Researcher: A leucine on a short helix sits amid the binding site of this target, the peptidase propeptide and YPEB domain-containing protein from Algoriphagus.

The target sequence is: MKKSFLYYLLFSLVFTLAACQDKDDQEADFSKFREIAYNYLDDSTQETIVGNWKKAFVRKNGNGNYEVLFNTTYDALLGPIVVEIDGKTRDVIRIYPRD

The starting minibinder, 94 residues long, is: PERAMRRTLRALERRGASADRVRRIRRLFRKILELAERVRQRDMGLYREIVAVLERRLGRILRMVESGAPHWAERAEDNAEDIVEGLEKVLAAD

The two are predicted to dock like this:
């Protein structure tokens, strides 16, 4: 009679752990991409970044690579800094032309 | 960027922008060059980035005027004003 309840508990626990694990893995990946992008920039460029670079916007593009966006003091003229990182190798591919 | 500015002014004249508007845009372009020079005196690296952006923006303005996009004359002036404002903010932050 209580076997069904135990199965529900086990499924719920596994499901919850898997969901938490996936979220933690994604956030760890984004945190790593932010760090790679930020450290790729020279000191003078890093100083132009406004806000917390550790919370910079990250998205996957259509090529399977990742884009890290930093807002800067000069966004009104130059736009933000965007660093493209290879999703497999984690190498910086380029910094997009600012516009 | 001075060549792109001259080409843009000529294109505006050829397409019939008013003399008053051409004079205002010429004044704005002169101001852009003055502000950019002040950036160069402070920070050569930033200046190089600004020049690259100016060439791209002026090229877009020129293509807009040459193609006769809607409101091309007003938009050319608005774009030049936006560049001046952006440079003023850069200088204020720096």
């Amino acid at each position: 009679m209580k076997k069904s309840f135990l199965y529900y508990l086990l499924f719920s626990l596994v499901f919850t752990l898997a969901a938490c694990q996936d979220k933690d893995d994604q956030e760890a990946d984004f945190s790593k991409f932010r760090e790679i992008a930020y450290n790729y920039l020279d000191d003078s460029t890093q100083e132009t970044i406004v806000g917390n670079w550790k919370k910079a916007f990250v998205r996957k593009n259509g090529n399977g690579n990742y884009e890290v966006l930093f807002n800067t003091t000069y966004d009104a003229l130059l736009g933000p800094i965007v660093v493209e990182i290879d999703g497999k190798t984690r190498d910086v591919i380029r910094i997009y032309p600012r516009d | 960027p001075e060549r792109a500015m001259r080409r843009t002014l000529r294109a505006l004249e050829r397409r019939g922008a008013s003399a008053d508007r051409v004079r205002r845009i010429r004044r704005l372009f002169r101001k852009i060059l003055e502000l950019a020079e002040r950036v160069r005196q402070r920070d050569m690296g930033l200046y190089r980035e600004i020049v690259a952006v100016l060439e791209r923006r002026l090229g877009r303005i020129l293509r807009m005027v040459e193609s006769g996009a809607p409101h091309w004359a007003e938009r050319a002036e608005d774009n030049a004003e936006d560049i001046v404002e952006g440079l003023e903010k850069v200088l204020a932050a720096d």

How do they meet?

Modeller: Binder helices 3 and 4 lie against target Tyr74, Leu77 and Leu78, while charged side chains on helix 3 reach Arg98 and Asp99 in a target loop. All structures and binding changes here are computed, not measured.

Researcher: Each variant alters the best binder so far, the parent. Take Arg48 to Gln in helix 3 with Gly86 to Glu in helix 4. Arg48 has no lasting target contact, and Gly86 grazes target Leu77. Is this variant a stronger or weaker binder than the parent?

Modeller: Weaker, by prediction, with no reliable bound arrangement. Glutamate may fit poorly beside the nonpolar leucine, but the swaps cannot be judged separately.

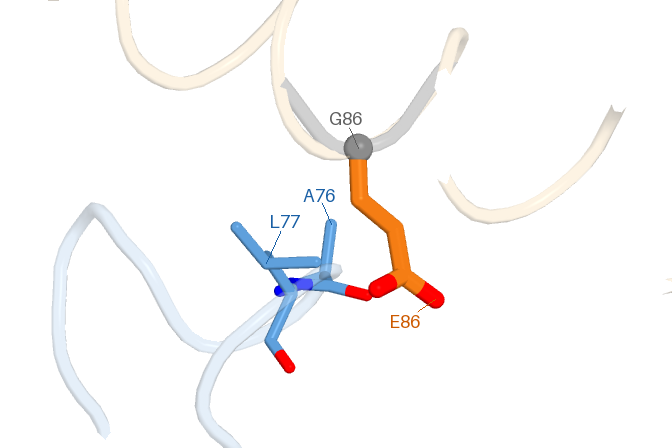
Gly86 to Glu, overlaid on the parent's pose near target Ala76 and Leu77, with the old residue gray, the new one orange and target residues blue. Each close-up shows one of several predicted models, with close polar atoms joined by dashes; the text goes by what most predictions agree on, which may be fewer bonds.

Researcher: Leu87, in helix 4, rests against target Leu77. Does Leu87 to Trp strengthen binding?

Modeller: No, predicted binding gets weaker, and the binder's placement becomes uncertain. Tryptophan is also hydrophobic, but its double ring is probably too bulky for the space the leucine fills.

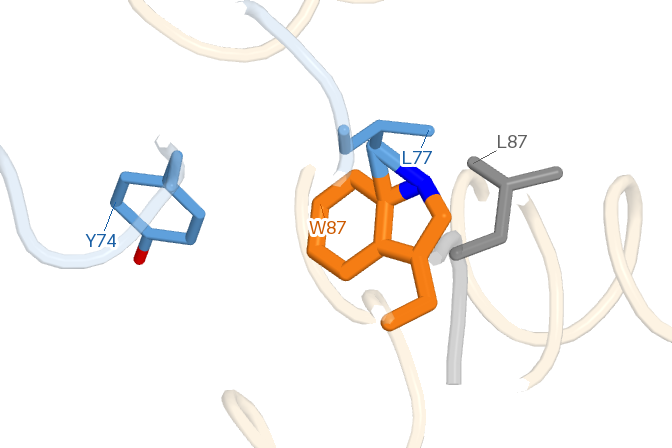
Leu87 to Trp beside target Tyr74 and Leu77.

Researcher: Val53, in helix 3, leans on target Leu78. After Val53 to Thr, how well does the binder bind?

Modeller: Probably better than before, the predictions say, so this becomes the parent. Thr53 keeps the contact with target Leu78, meets target Asp99 and hydrogen bonds to the backbone of target Arg98. Threonine has nearly valine's shape, with a hydroxyl replacing a methyl, so it likely adds a polar bond without spoiling the fit.

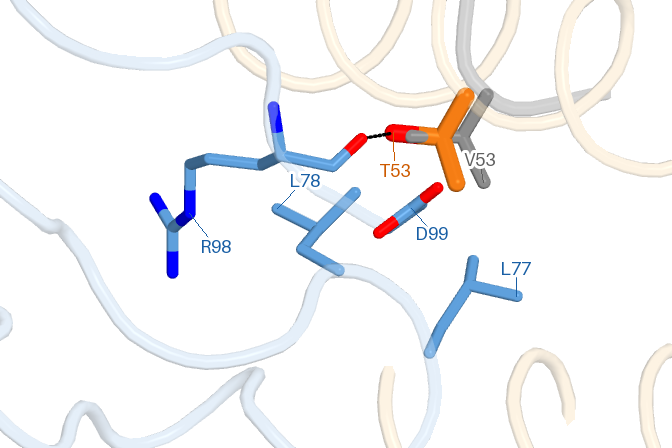
Val53 to Thr among target Leu77, Leu78, Arg98 and Asp99.

Researcher: Arg56, in helix 3, lies against target Pro97 and hydrogen bonds to the backbone of target Arg98. Ala93, in helix 4, brushes target Thr73 and Tyr74. Gain, loss or no change from Arg56 to Tyr with Ala93 to Lys?

Modeller: A large predicted loss, leaving no dependable picture of the complex. A rigid tyrosine may be unable to reproduce arginine's backbone bond, though the lysine could also contribute.

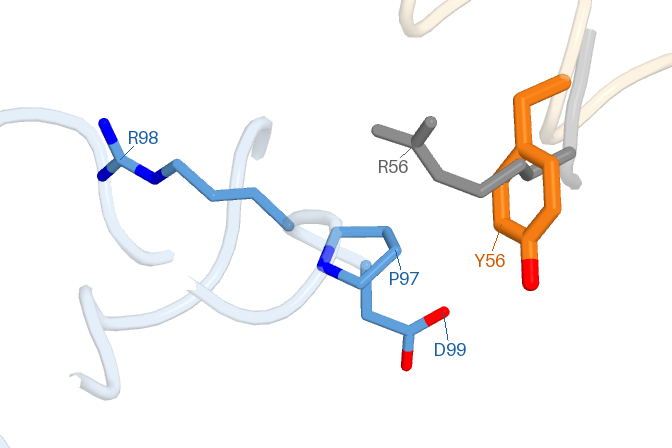
Arg56 to Tyr near target Pro97, Arg98 and Asp99.

Researcher: Arg60, a turn further along helix 3, forms a salt bridge with target Asp99. Does Arg60 to Met weaken or strengthen binding?

Modeller: It weakens predicted binding sharply, and no clear docking emerges. Methionine is long and flexible but neutral, which suggests that the positive charge facing the aspartate is what counts.

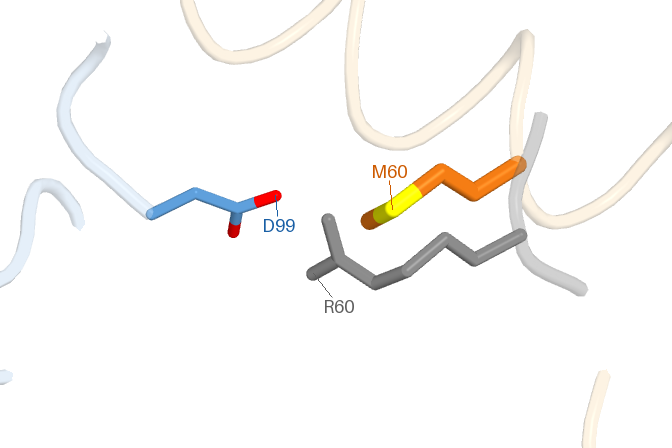
Arg60 to Met opposite target Asp99.

Researcher: Leu46, early in helix 3, sits against target Tyr74. Would the binder bind better or worse after Leu46 to Tyr together with Arg56 to Tyr, replacing the arginine that touches target Pro97 and Arg98?

Modeller: Much worse, apparently, and the modelled complex is too uncertain to read. Both variants containing Tyr56 fare badly, which casts suspicion on it, but neither isolates it.

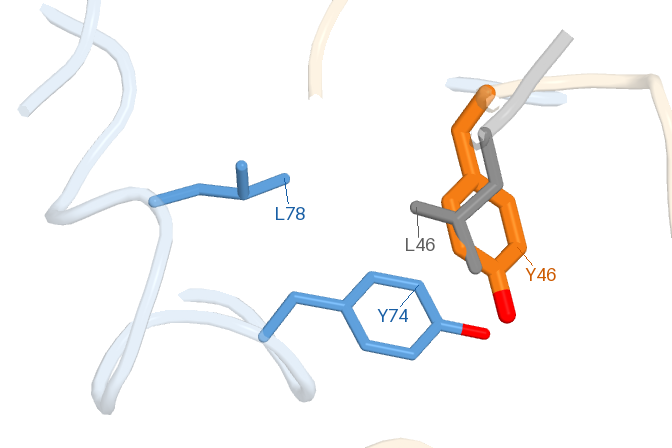
Leu46 to Tyr, overlaid on the parent's pose near target Tyr74 and Leu78.

Researcher: Ala93 to Gly trims the residue that skims target Thr73 and Tyr74 at the end of helix 4. Is that a stronger or weaker binder than the parent?

Modeller: Weaker, as computed. Gly93 makes no consistent contact with the target. Removing the methyl may cost a little packing, and glycine's flexibility may also fray the helix end.

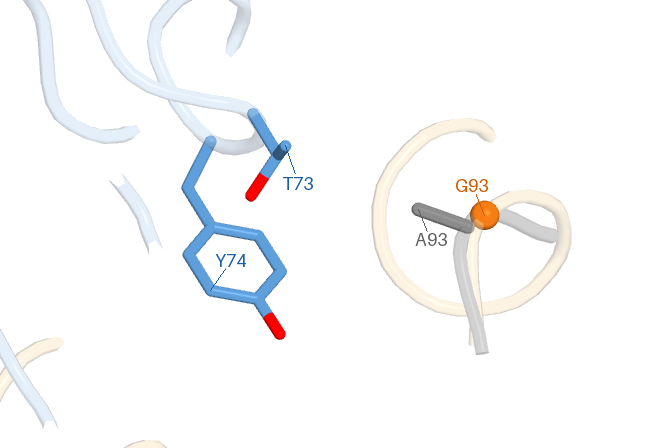
Ala93 to Gly next to target Thr73 and Tyr74.

Researcher: Arg57, in helix 3, presses against target Leu77 and hydrogen bonds to its backbone. Does Arg57 to Leu strengthen binding?

Modeller: No, it is predicted to get far weaker, with no trustworthy placement. Leucine offers a nonpolar surface, but its side chain cannot donate a hydrogen bond, so the long, positively tipped residue is probably missed.

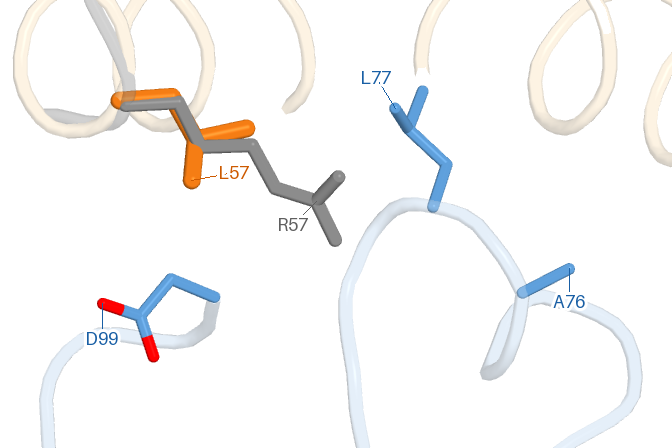
Arg57 to Leu, superimposed on the parent's pose by target Ala76, Leu77 and Asp99.

Researcher: Ile83, in helix 4, only just reaches target Leu77. How well does the binder bind after Ile83 to Arg?

Modeller: Probably much less well than before, and the predicted docking is doubtful. So light a contact hardly explains that. A long, charged side chain might disturb the binder's own packing or the nonpolar patch around target Leu77.

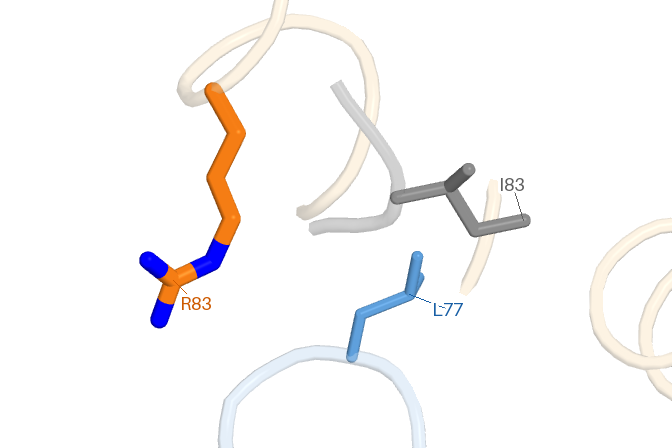
Ile83 to Arg, overlaid on the parent's pose near target Leu77.

Researcher: In helix 3, Glu49 makes a salt bridge with target Arg98, as Arg60 does with target Asp99. Gain, loss or no change from Glu49 to Val with Arg60 to Tyr?

Modeller: A heavy computed loss, without a convincing bound structure. Both swaps remove a charge that complements the target. Losing Arg60 might be enough, given the methionine variant, so valine's own effect is unknown.

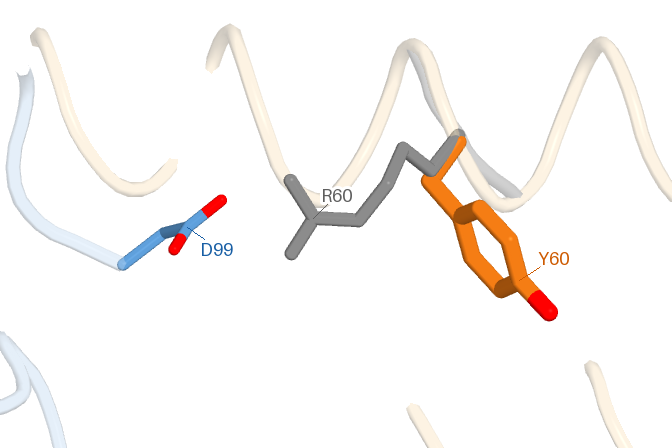
Arg60 to Tyr, superimposed on the parent's pose opposite target Asp99.

Researcher: Ala19 in helix 2 and Ser67 in helix 3 have no regular contact with the target. Does Ala19 to Pro with Ser67 to Ala weaken or strengthen binding?

Modeller: Neither; predicted binding is steady, and the swaps are not kept. The new residues do not engage the target either, which is presumably why little changes.

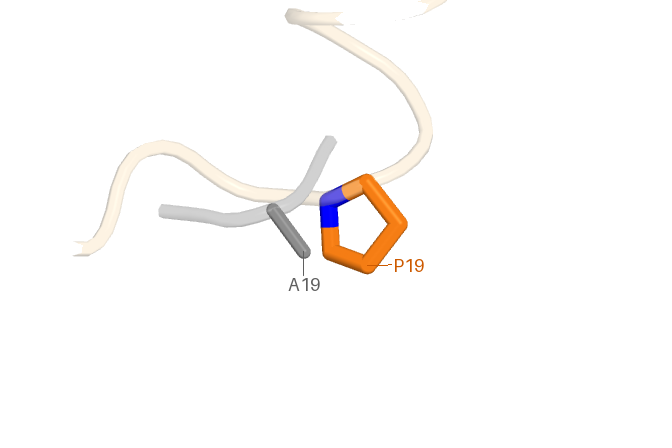
Ala19 to Pro, with no target residue near enough to show.

Researcher: Glu49 to Asp shortens the acid that pairs with target Arg98. Would the binder bind better or worse?

Modeller: Neither, it is expected to be similar, and the parent keeps Glu49. Asp49 loses the salt bridge and merely grazes target Leu78. That bridge therefore seems dispensable, at least while a small acidic residue remains.

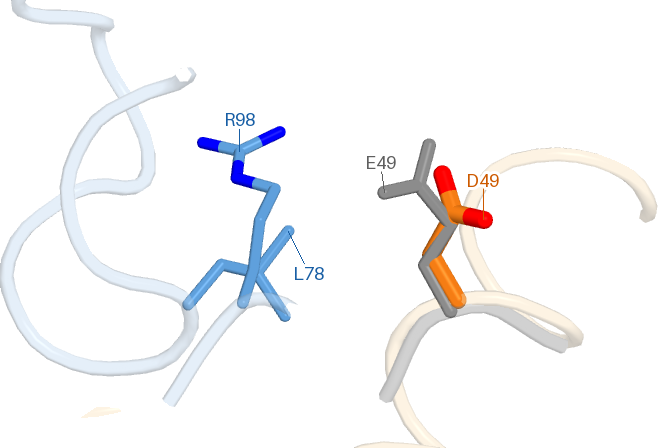
Glu49 to Asp near target Leu78 and Arg98.

Researcher: Glu49 to Phe replaces that same partner of target Arg98 with an aromatic ring. Is this variant stronger or weaker than the parent?

Modeller: Far weaker in the prediction, which cannot place the binder with confidence. Since aspartate gives up the bridge harmlessly, the likelier trouble is the ring's bulk or the complete loss of negative charge.

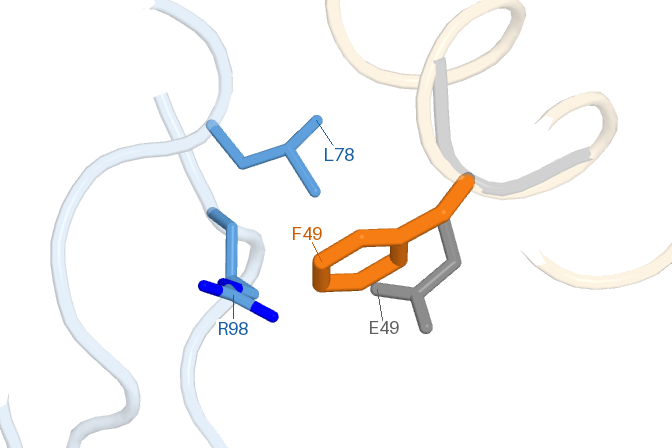
Glu49 to Phe, overlaid on the parent's pose beside target Leu78 and Arg98.

Researcher: Leu46 contacts target Tyr74, and Arg57 holds target Leu77 through packing and a backbone bond. Does Leu46 to Ile with Arg57 to Glu strengthen binding?

Modeller: No, modelled binding falls steeply, and the arrangement is unresolved. Glutamate cannot donate that bond and may be repelled by target Asp99. Isoleucine also changes the shape at position 46, so either swap could be responsible.

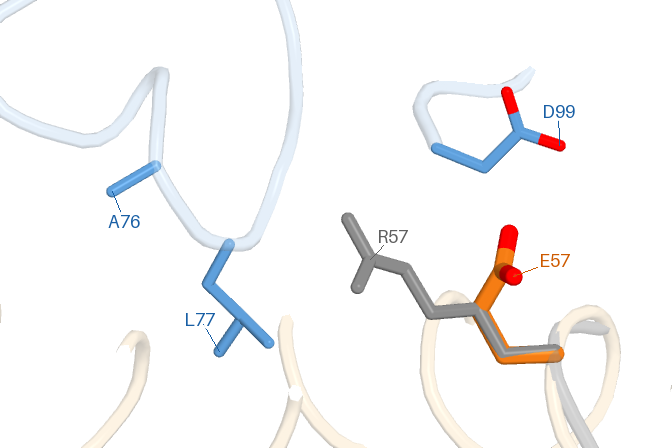
Arg57 to Glu, superimposed on the parent's pose near target Ala76, Leu77 and Asp99.

Researcher: Back in helix 4, Leu87 nestles against target Leu77. After Leu87 to Tyr, how well does the binder bind?

Modeller: Probably far less well, with no credible predicted complex. Both tyrosine and tryptophan lose ground here, suggesting that the spot suits a compact aliphatic side chain. Burying tyrosine's hydroxyl could add a further cost.

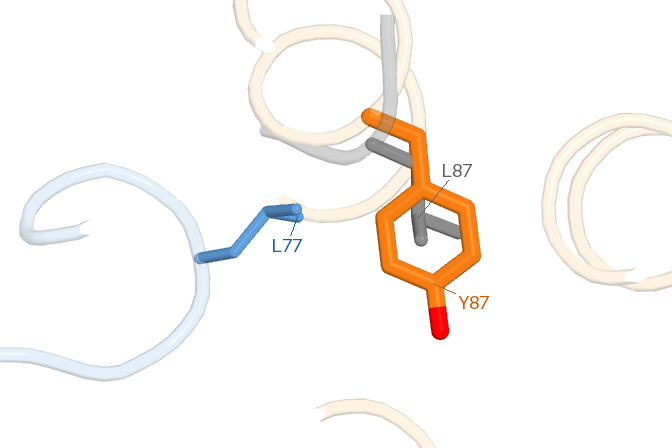
Leu87 to Tyr next to target Leu77.

Researcher: Leu46 to Val shortens the helix 3 residue resting on target Tyr74. Gain, loss or no change?

Modeller: A large loss is predicted, and the binding geometry becomes unclear. Valine may fall short of the ring, and its branching next to the backbone suits a helix less well. This single swap shows that position 46 is sensitive by itself.

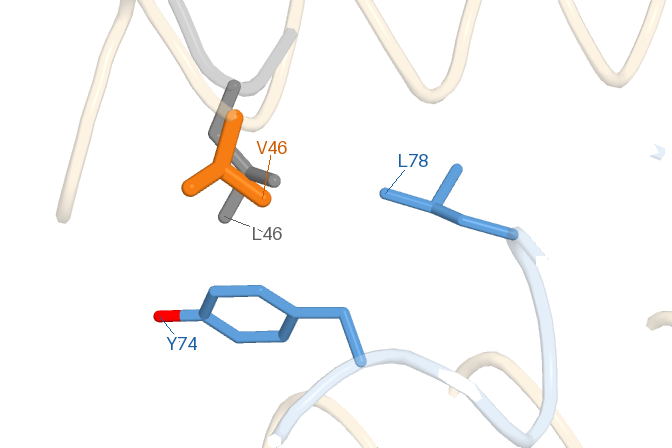
Leu46 to Val beside target Tyr74 and Leu78.

Researcher: Its neighbour in helix 3, Gly45, has no stable contact with the target. Does Gly45 to Lys weaken or strengthen binding?

Modeller: It strengthens predicted binding, and Lys45 joins Thr53 in the parent. The lysine forms a salt bridge with target Asp42 and hydrogen bonds to target Ser44 and Thr45. Its reach apparently extends the interface to an unused polar patch, and replacing glycine may steady the helix too.

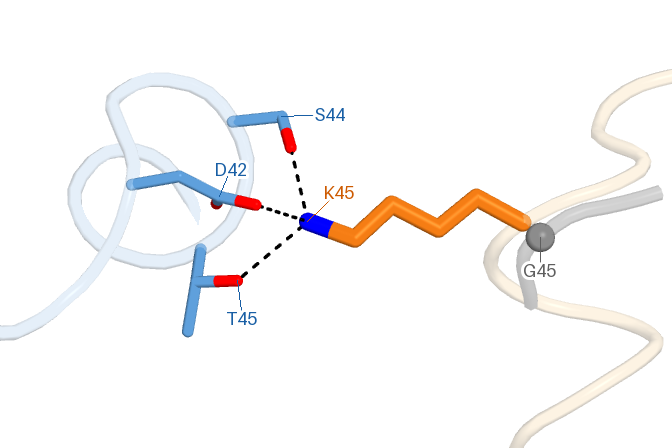
Gly45 to Lys near target Asp42, Ser44 and Thr45.

Researcher: Lys45 to Glu reverses the charge now meeting target Asp42, Ser44 and Thr45. Would the binder bind better or worse?

Modeller: Worse, according to the prediction, so lysine stays. Glu45 loses those bonds and puts a negative charge close to target Asp42. Both residues sit comfortably in helices, so charge pairing is the likely difference.

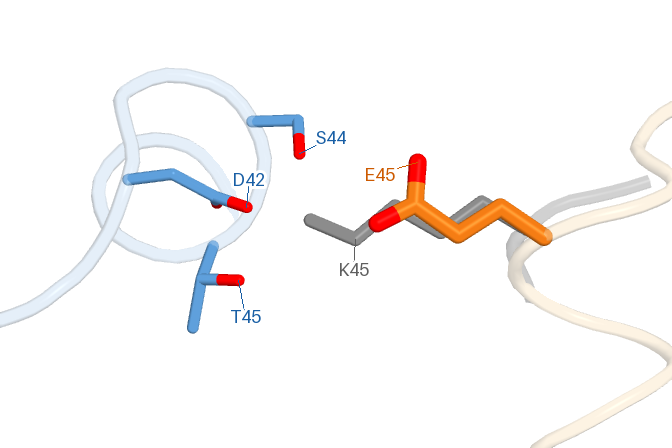
Lys45 to Glu facing target Asp42, Ser44 and Thr45.

Researcher: In this parent, Arg57 lies against target Leu77 and hydrogen bonds to the backbones of target Leu77 and Asp99. Asp94, in the binder's tail, hydrogen bonds to target Tyr74. Is the variant with Arg57 to Lys and Asp94 to Met stronger or weaker?

Modeller: Stronger, as modelled, and both swaps are kept. Lys57 preserves the packing and backbone bond with target Leu77 and now meets target Asp99 through a salt bridge. Met94 gives up the hydrogen bond and only brushes target Tyr74. The new bridge is a plausible cause, but neither swap can be credited alone.

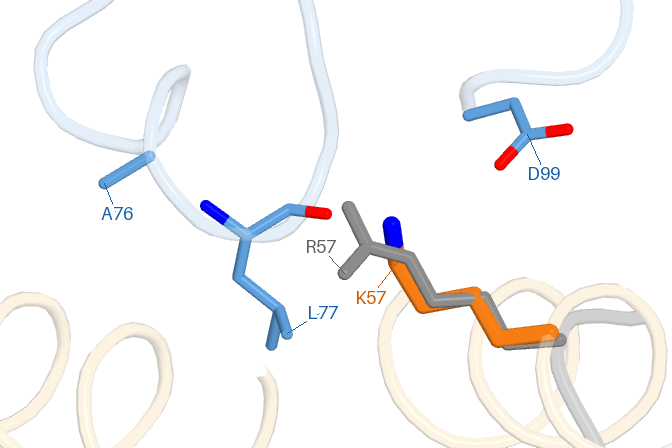
Arg57 to Lys beside target Ala76, Leu77 and Asp99.

Researcher: Which design is best overall?

Modeller: The one combining Gly45 to Lys, Val53 to Thr, Arg57 to Lys and Asp94 to Met. It is predicted to bind far better than the start, with a confidently modelled interface.

Its sequence is: PERAMRRTLRALERRGASADRVRRIRRLFRKILELAERVRQRDMKLYREIVATLERKLGRILRMVESGAPHWAERAEDNAEDIVEGLEKVLAAM

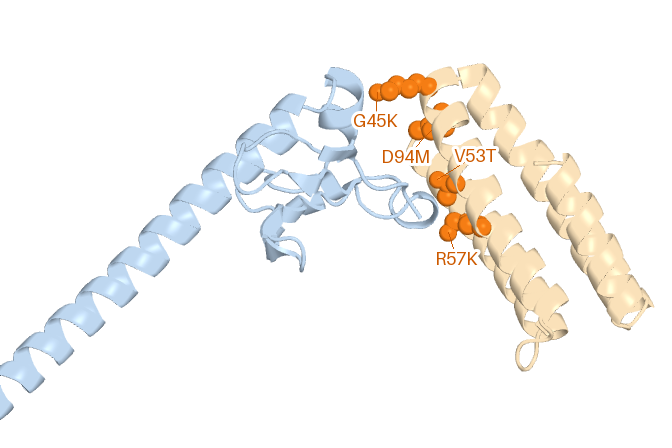
The whole final complex, with the target pale blue, the binder pale orange and side chains that differ from the start as orange spheres.

Researcher: What does this target want from a binder?

Modeller: The predictions favor a closely fitted aliphatic centre. Binder Leu46 and Val90 cover target Tyr74, while binder Ile50, Leu87 and Val90 gather around target Leu77, with binder Lys89 against target Ala76. Leucine is preferred to the alternatives tried at 46 and 87. At 53, threonine combines packing with a bond to the target backbone.

Around that centre, they favor long, positive side chains: lysine at 45 for target Asp42, and lysine at 57 and arginine at 60 for target Asp99. Binder Arg56 and Lys57 also bond to the target backbone. Position 49, near target Arg98, accepts either acid.

On the binder, the predictions argue against aromatic rings at 49 and 87, valine at 46, arginine at 83 and glycine at 93. They also warn against an acid at 45, and against trading the positive charge at 57 or 60 for a nonpolar side chain.